Client: The target is the anti-sigma factor antagonist from Caldicellulosiruptor: MNLDLKERVSENGVVIELKGELDIFSSPTLKDKLYSLIDTSSSDVIIDMNDVSYIDSTGLGVFVGALKKSKQKGTNIVLKNLKPNVKKVFTITGLDKVFRIE

The starting minibinder is: MDEEQRLAARAEGDATLETLRQLYEIAARQYRKVQRMLRRAEAAGRRGAYRARRLREALFTLEDLMEYLRGAIREKEEELRQ

Consultant: Every structure and binding outcome here is computed rather than measured.

Client: Does valine in place of each of Leu20, Leu55, Leu62 and Leu65 make the binder bind better?

Consultant: No, predicted binding is far worse. In the starting design, our current lead, these leucines rest against target Thr93, Ile24, Ser57, Thr58 and Leu60. The mutant has no reliable placement. Shorter, branched valines may pack poorly and weaken the helices, but no single substitution can be blamed.

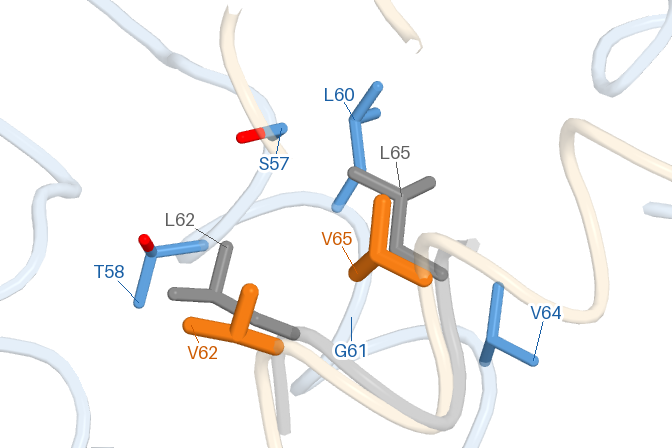
Valine in place of binder Leu62 and Leu65 near target Ser57, Thr58 and Leu60, with old side chains gray, new ones orange and target residues blue. The close-ups each come from a single predicted structure, whose polar contacts are dashed; only those that persist from model to model count as bonds in the text.

Client: Does tyrosine in place of Leu62 compromise recognition of the target?

Consultant: Yes, predicted recognition suffers badly. Leucine fits against target Ser57 and Thr58, whereas tyrosine yields no convincing complex. Its ring is probably too large for that space.

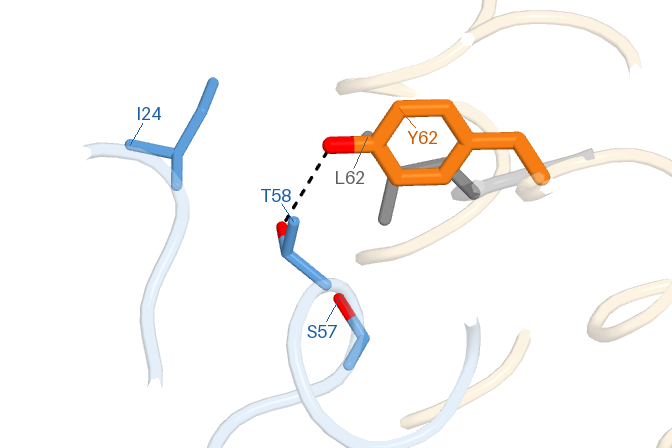
Tyrosine in place of binder Leu62, with target Ile24, Ser57 and Thr58.

Client: Would tyrosine in place of Arg51 tighten or loosen the grip?

Consultant: Neither, by prediction. Arginine only grazes target Phe25, and tyrosine finds no lasting contact, so little appears to be lost or gained.

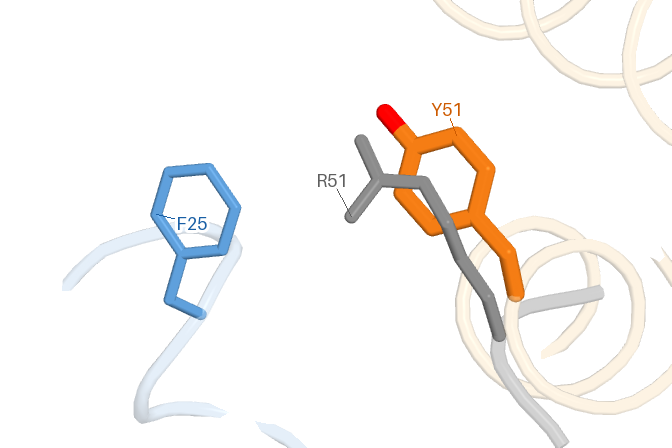
Tyrosine in place of binder Arg51, with target Phe25.

Client: Is the mutant with tryptophan in place of Thr19 better, worse or a tie?

Consultant: Worse, as modelled. Threonine sits against target Ile92, and with tryptophan the binder's placement becomes uncertain. The bulky ring may crowd a close fit.

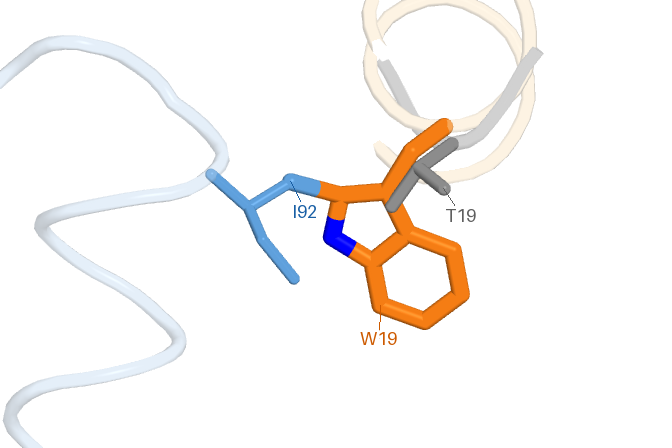
Tryptophan in place of binder Thr19, with target Ile92.

Client: What does methionine in place of Arg51 do to affinity?

Consultant: It leaves predicted affinity about the same. The faint touch on target Phe25 goes and nothing steady replaces it, again suggesting a peripheral position.

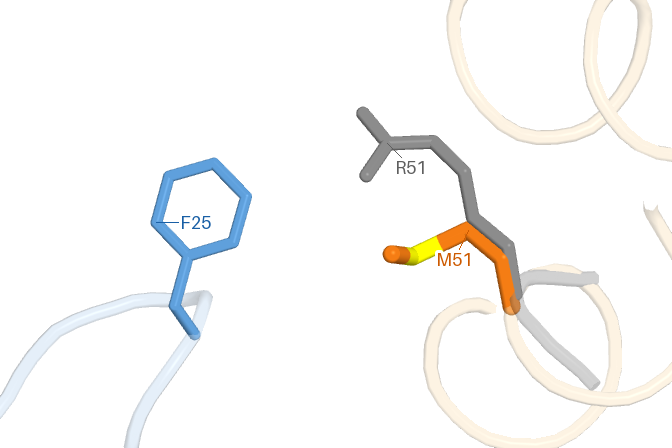
Methionine in place of binder Arg51, with target Phe25.

Client: Does glutamine in place of Thr61 improve binding?

Consultant: No, it is predicted to bind worse. Threonine nestles against target Thr58, Gly61 and Val62, while the mutant has no dependable fit. Glycine lets a partner helix approach closely, which probably leaves too little room for glutamine.

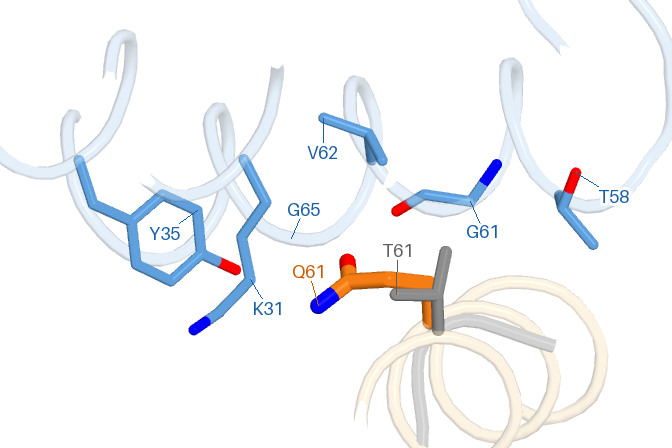
Glutamine in place of binder Thr61, with target Thr58, Gly61 and Val62.

Client: Does lysine in place of Glu67 compromise recognition?

Consultant: Yes, computed recognition is compromised. Glutamate lies just within reach of target Lys68, and the mutant cannot be placed with confidence. Repulsion between the lysines is a plausible cause.

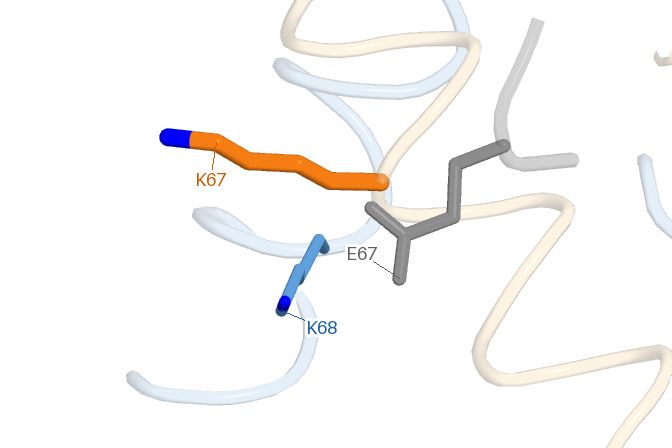
Lysine in place of binder Glu67, with target Lys68.

Client: Would lysine in place of Arg54, arginine in place of Glu57, and phenylalanine in place of both Leu62 and Leu69 tighten or loosen the grip?

Consultant: Loosen it greatly, by prediction. In the current lead, Arg54 meets target Pro28, Thr29 and Asp32, and Glu57 forms a salt bridge with target Lys31. Binder Leu62 lies against target Ser57 and Thr58, while Leu69 skims target Thr93. The mutant gives no trustworthy complex. Charge reversal and aromatic bulk could both hurt, but their effects are not separated.

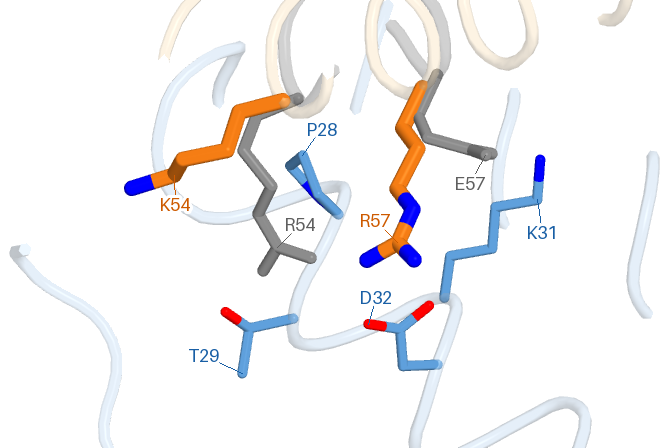
Lysine in place of binder Arg54 and arginine in place of Glu57, laid onto the earlier pose beside target Pro28, Thr29, Lys31 and Asp32.

Client: Better, worse or tie for threonine in place of Ala27?

Consultant: A predicted tie. Alanine hardly reaches target Ser57, while threonine presses against it and forms a hydrogen bond. The contacts do not explain why this brings no benefit.

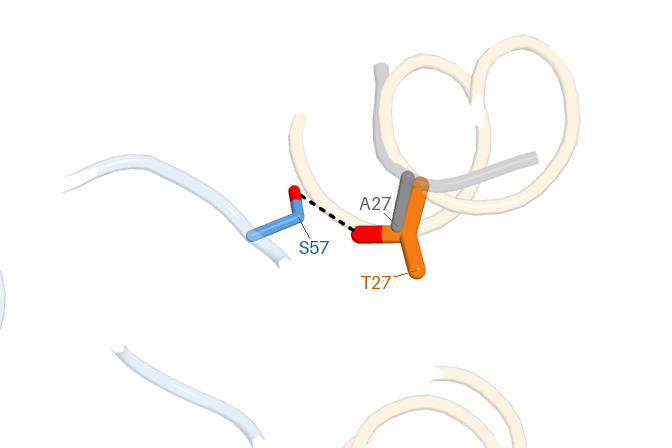
Threonine in place of binder Ala27, with target Ser57.

Client: What does alanine in place of Arg51 do to affinity?

Consultant: Expected affinity is essentially unchanged. Alanine gives up the light contact with target Phe25. With aromatic, flexible and small replacements all tolerated, this side chain seems dispensable.

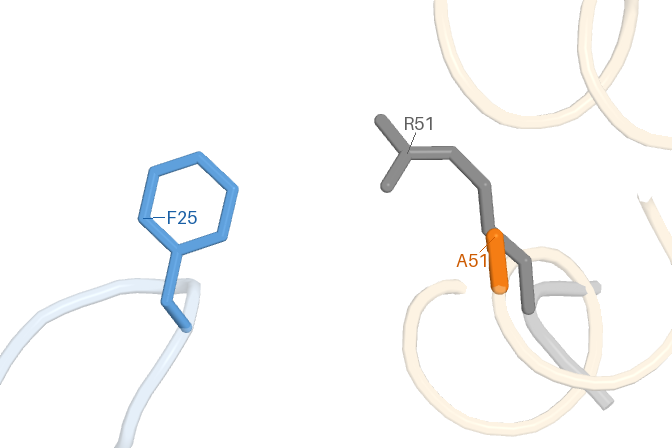
Alanine in place of binder Arg51, with target Phe25.

Client: Does glycine in place of Asp14 make it bind better?

Consultant: Yes, predicted binding rises sharply, and this mutant becomes the current lead. The aspartate, in a loop, has no stable target contact, and glycine only brushes target Thr91 and Ile92. Elsewhere, the backbone of binder Met1 gains a hydrogen bond to target Tyr54, and binder Asp2 and Glu4 settle against target Tyr54 and Asp56, respectively. Binder Arg54 loses its salt bridge to target Asp32, and Tyr68 its packing against target Thr93. Glycine may let the loop turn so that the binder's N-terminal segment reaches the target.

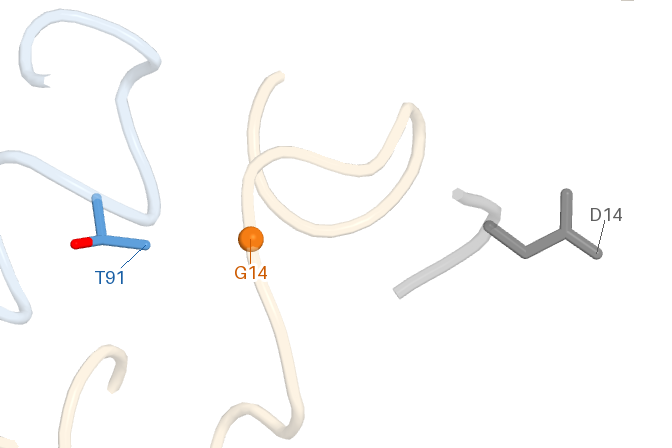
Glycine in place of binder Asp14 near target Thr91, with the old binder laid onto the new pose.

Client: Does tyrosine in place of Phe60 compromise recognition?

Consultant: No, modelled recognition is about the same. Either ring only skims target Lys31, so the added hydroxyl seems to offer little.

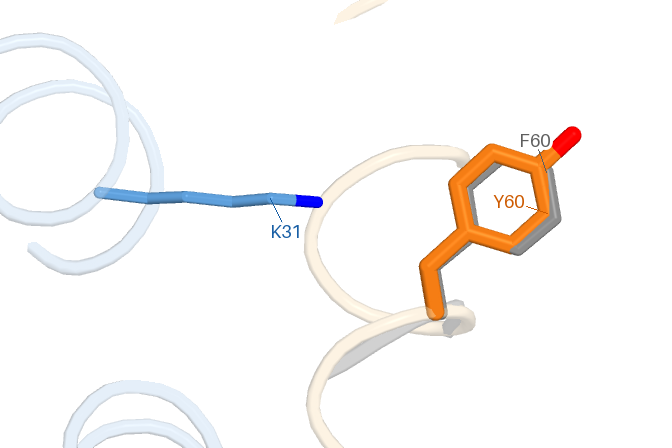
Tyrosine in place of binder Phe60, with target Lys31.

Client: Would histidine in place of Arg54 tighten or loosen the grip?

Consultant: Likely neither, by prediction. Arginine hydrogen-bonds to target Thr29 and the Phe25 backbone. Histidine instead bonds to the target's Ile24 backbone and leans on Phe25, keeping the contact with Pro28, while binder Leu55 comes away from target Ile24. These exchanges appear to balance.

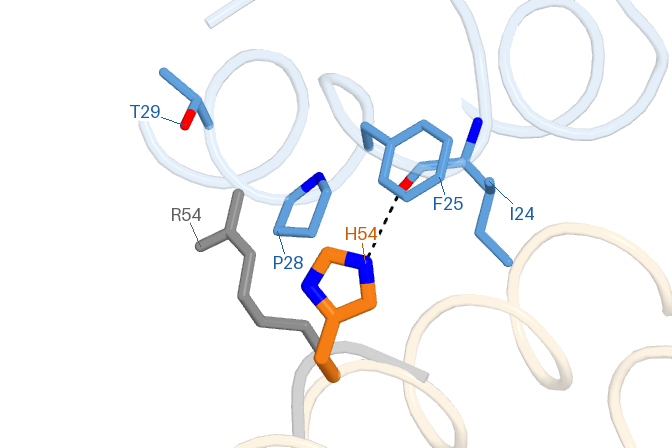
Histidine in place of binder Arg54, with target Ile24, Phe25, Pro28 and Thr29.

Client: Tag the mutant with proline in place of Tyr68: better, worse or tie.

Consultant: Far worse, as computed. Tyrosine lies against target Val64 and Leu95 and hydrogen-bonds to the Thr93 backbone. Proline leaves no credible bound arrangement, probably because it both removes that side chain and disrupts the binder's third helix.

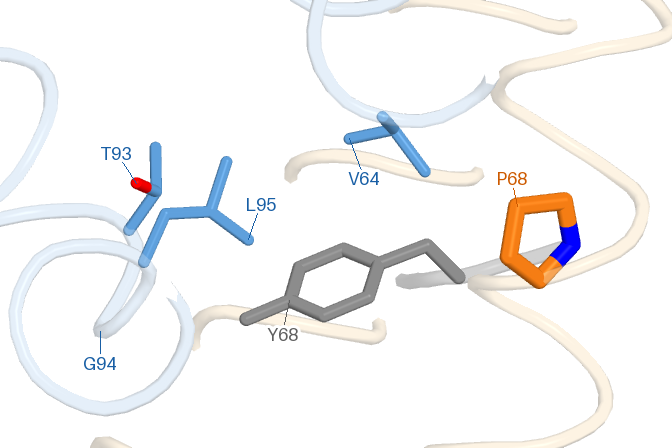
Proline in place of binder Tyr68, with target Val64, Thr93 and Leu95.

Client: What does serine in place of Asp2 do to affinity?

Consultant: It raises predicted affinity, so Ser2 joins Gly14 in the current lead. Serine keeps the contact with target Tyr54, adds Asp56 and hydrogen-bonds to the Ile55 backbone. Binder Gln5 gains a bond to the target's Ser53 backbone while losing one to Asn85. Binder Tyr68 regains its packing against target Thr93, though binder Met1 and Ala11 lose backbone hydrogen bonds. A small, neutral side chain may suit the neighborhood of target Asp56 better than another acid.

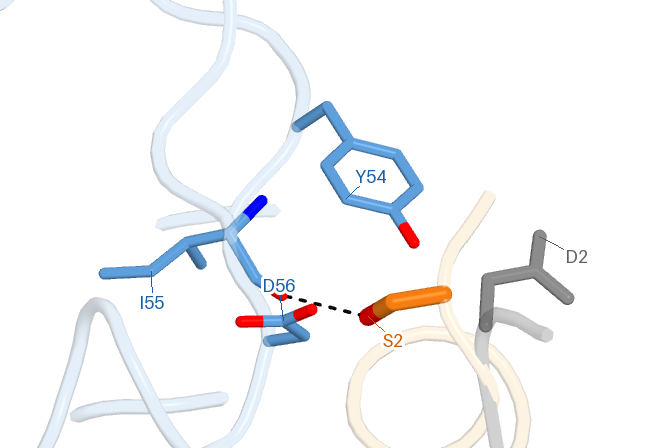
Serine in place of binder Asp2, with target Tyr54, Ile55 and Asp56.

Client: Does serine in place of Glu57 improve binding?

Consultant: No, predicted binding stays about the same. The salt bridge to target Lys31 gives way to contact with Pro28, and binder Tyr68 no longer packs against target Thr93. That salt bridge seems optional.

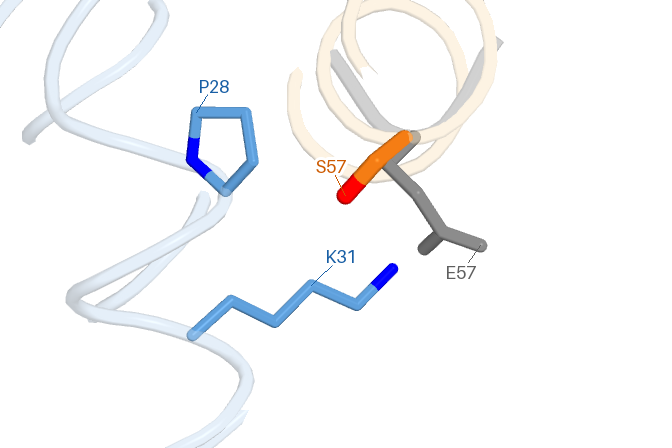
Serine in place of binder Glu57, with target Pro28 and Lys31.

Client: Take serine in place of Met1, aspartate in place of Glu4, phenylalanine in place of Gln5 and methionine in place of Gln30. Is recognition compromised?

Consultant: Yes, severely, in the prediction. Binder residue 1 remains marginal. Asp4 keeps a hydrogen bond to target Ser57 but loses glutamate's bond to that residue's backbone, and puts its charge close to target Asp56. Phe5 reaches target Leu60 but forfeits glutamine's bonds to the target backbone at Ser53 and Ile55. Met30 still meets target Thr58 but loses the bond to Asp56. Binder Ser2, Leu7 and Ala8 also shed contacts, though Gly13 gains one. Lost hydrogen bonds and repulsion are plausible causes, with no substitution isolated.

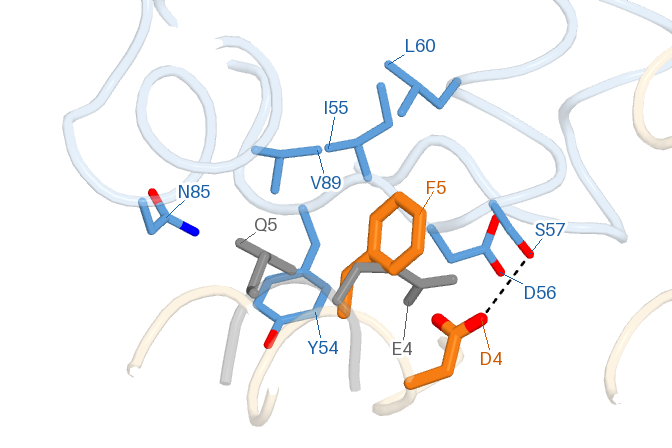
Phenylalanine in place of binder Gln5 and aspartate in place of Glu4, with target Ile55, Asp56, Ser57, Leu60 and Val89.

Client: Would leucine in place of Glu4, alanine in place of Leu23, and serine in place of both Glu57 and Thr61 tighten or loosen the grip?

Consultant: Tighten it, by prediction, making this the current lead. Leu4 trades glutamate's contacts with target Asp56 and Ser57 for hydrophobic packing against target Leu60 and Val89. Ala23 gives up most of leucine's contact with target Ile92 and Thr93. Binder Ser57 swaps the bridge to target Lys31 for contact with Pro28, and binder Ser61 stays against target Gly61 and Val62.

Binder Ala15, Thr19 and Gln30 gain hydrogen bonds to target Thr91, Ile92 and Thr58, respectively, while Tyr68 loses packing against target Val64 and Thr93. Better hydrophobic cover and a closer fit may explain the gain, but the credit belongs to the combination. Serine in place of Glu57 is neutral by itself.

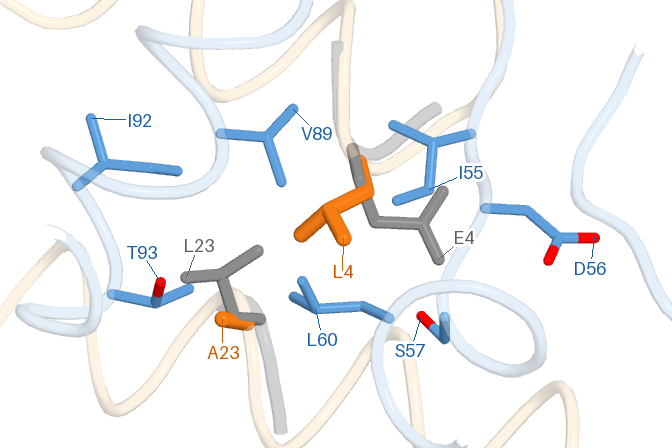
Leucine in place of binder Glu4 and alanine in place of Leu23, with target Asp56, Ser57, Leu60, Val89, Ile92 and Thr93.

Client: Which design is best overall?

Consultant: That mutant, carrying Ser2, Leu4, Gly14, Ala23, Ser57 and Ser61. It has a confidently modelled interface and is predicted to bind far better than the start: MSELQRLAARAEGGATLETLRQAYEIAARQYRKVQRMLRRAEAAGRRGAYRARRLRSALFSLEDLMEYLRGAIREKEEELRQ

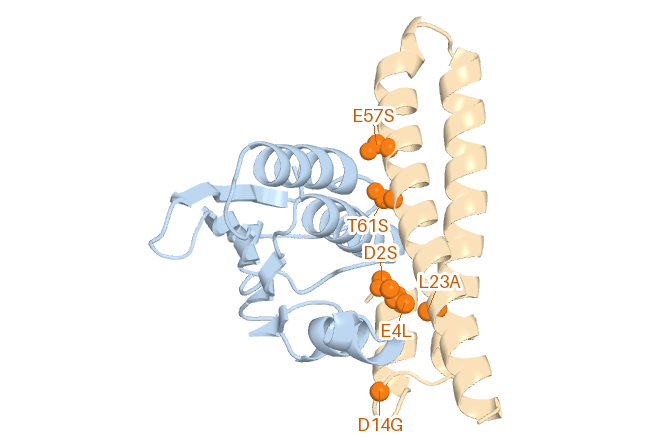
The whole final complex, with the target pale blue, the binder pale orange and side chains that differ from the start as orange spheres.

Client: What does this target want from a binder?

Consultant: The predictions favor glycine at binder loop position 14 and an N-terminal segment lying against the target. There, small, neutral Ser2 and polar Gln5 bond to the target backbone, while nonpolar Leu4, Leu7 and Ala8 cover target Leu60, Val89 and Ile92.

In the binder's second helix, they favor compact Thr19 beside target Ile92, Leu20 against target Thr93, and hydrogen-bonding Gln30 by target Asp56 and Thr58. Hydrophobic Val34 and Met37 join binder Leu55 around target Ile24. In the third helix, they favor a small residue at 61 facing target Gly61, leucines at 62 and 65, tyrosine at 68, and acids at 64 and 67 facing target Lys68. Binder position 51 tolerates variety, and 27, 54, 57 and 60 each accept the substitution tried alone.

They disfavor added bulk at binder positions 19, 61 and 62, lysine at 67 and proline at 68. Judging from combined substitutions only, they also argue against shortening the interface leucines together or removing the polar groups of binder Gln5 and Gln30.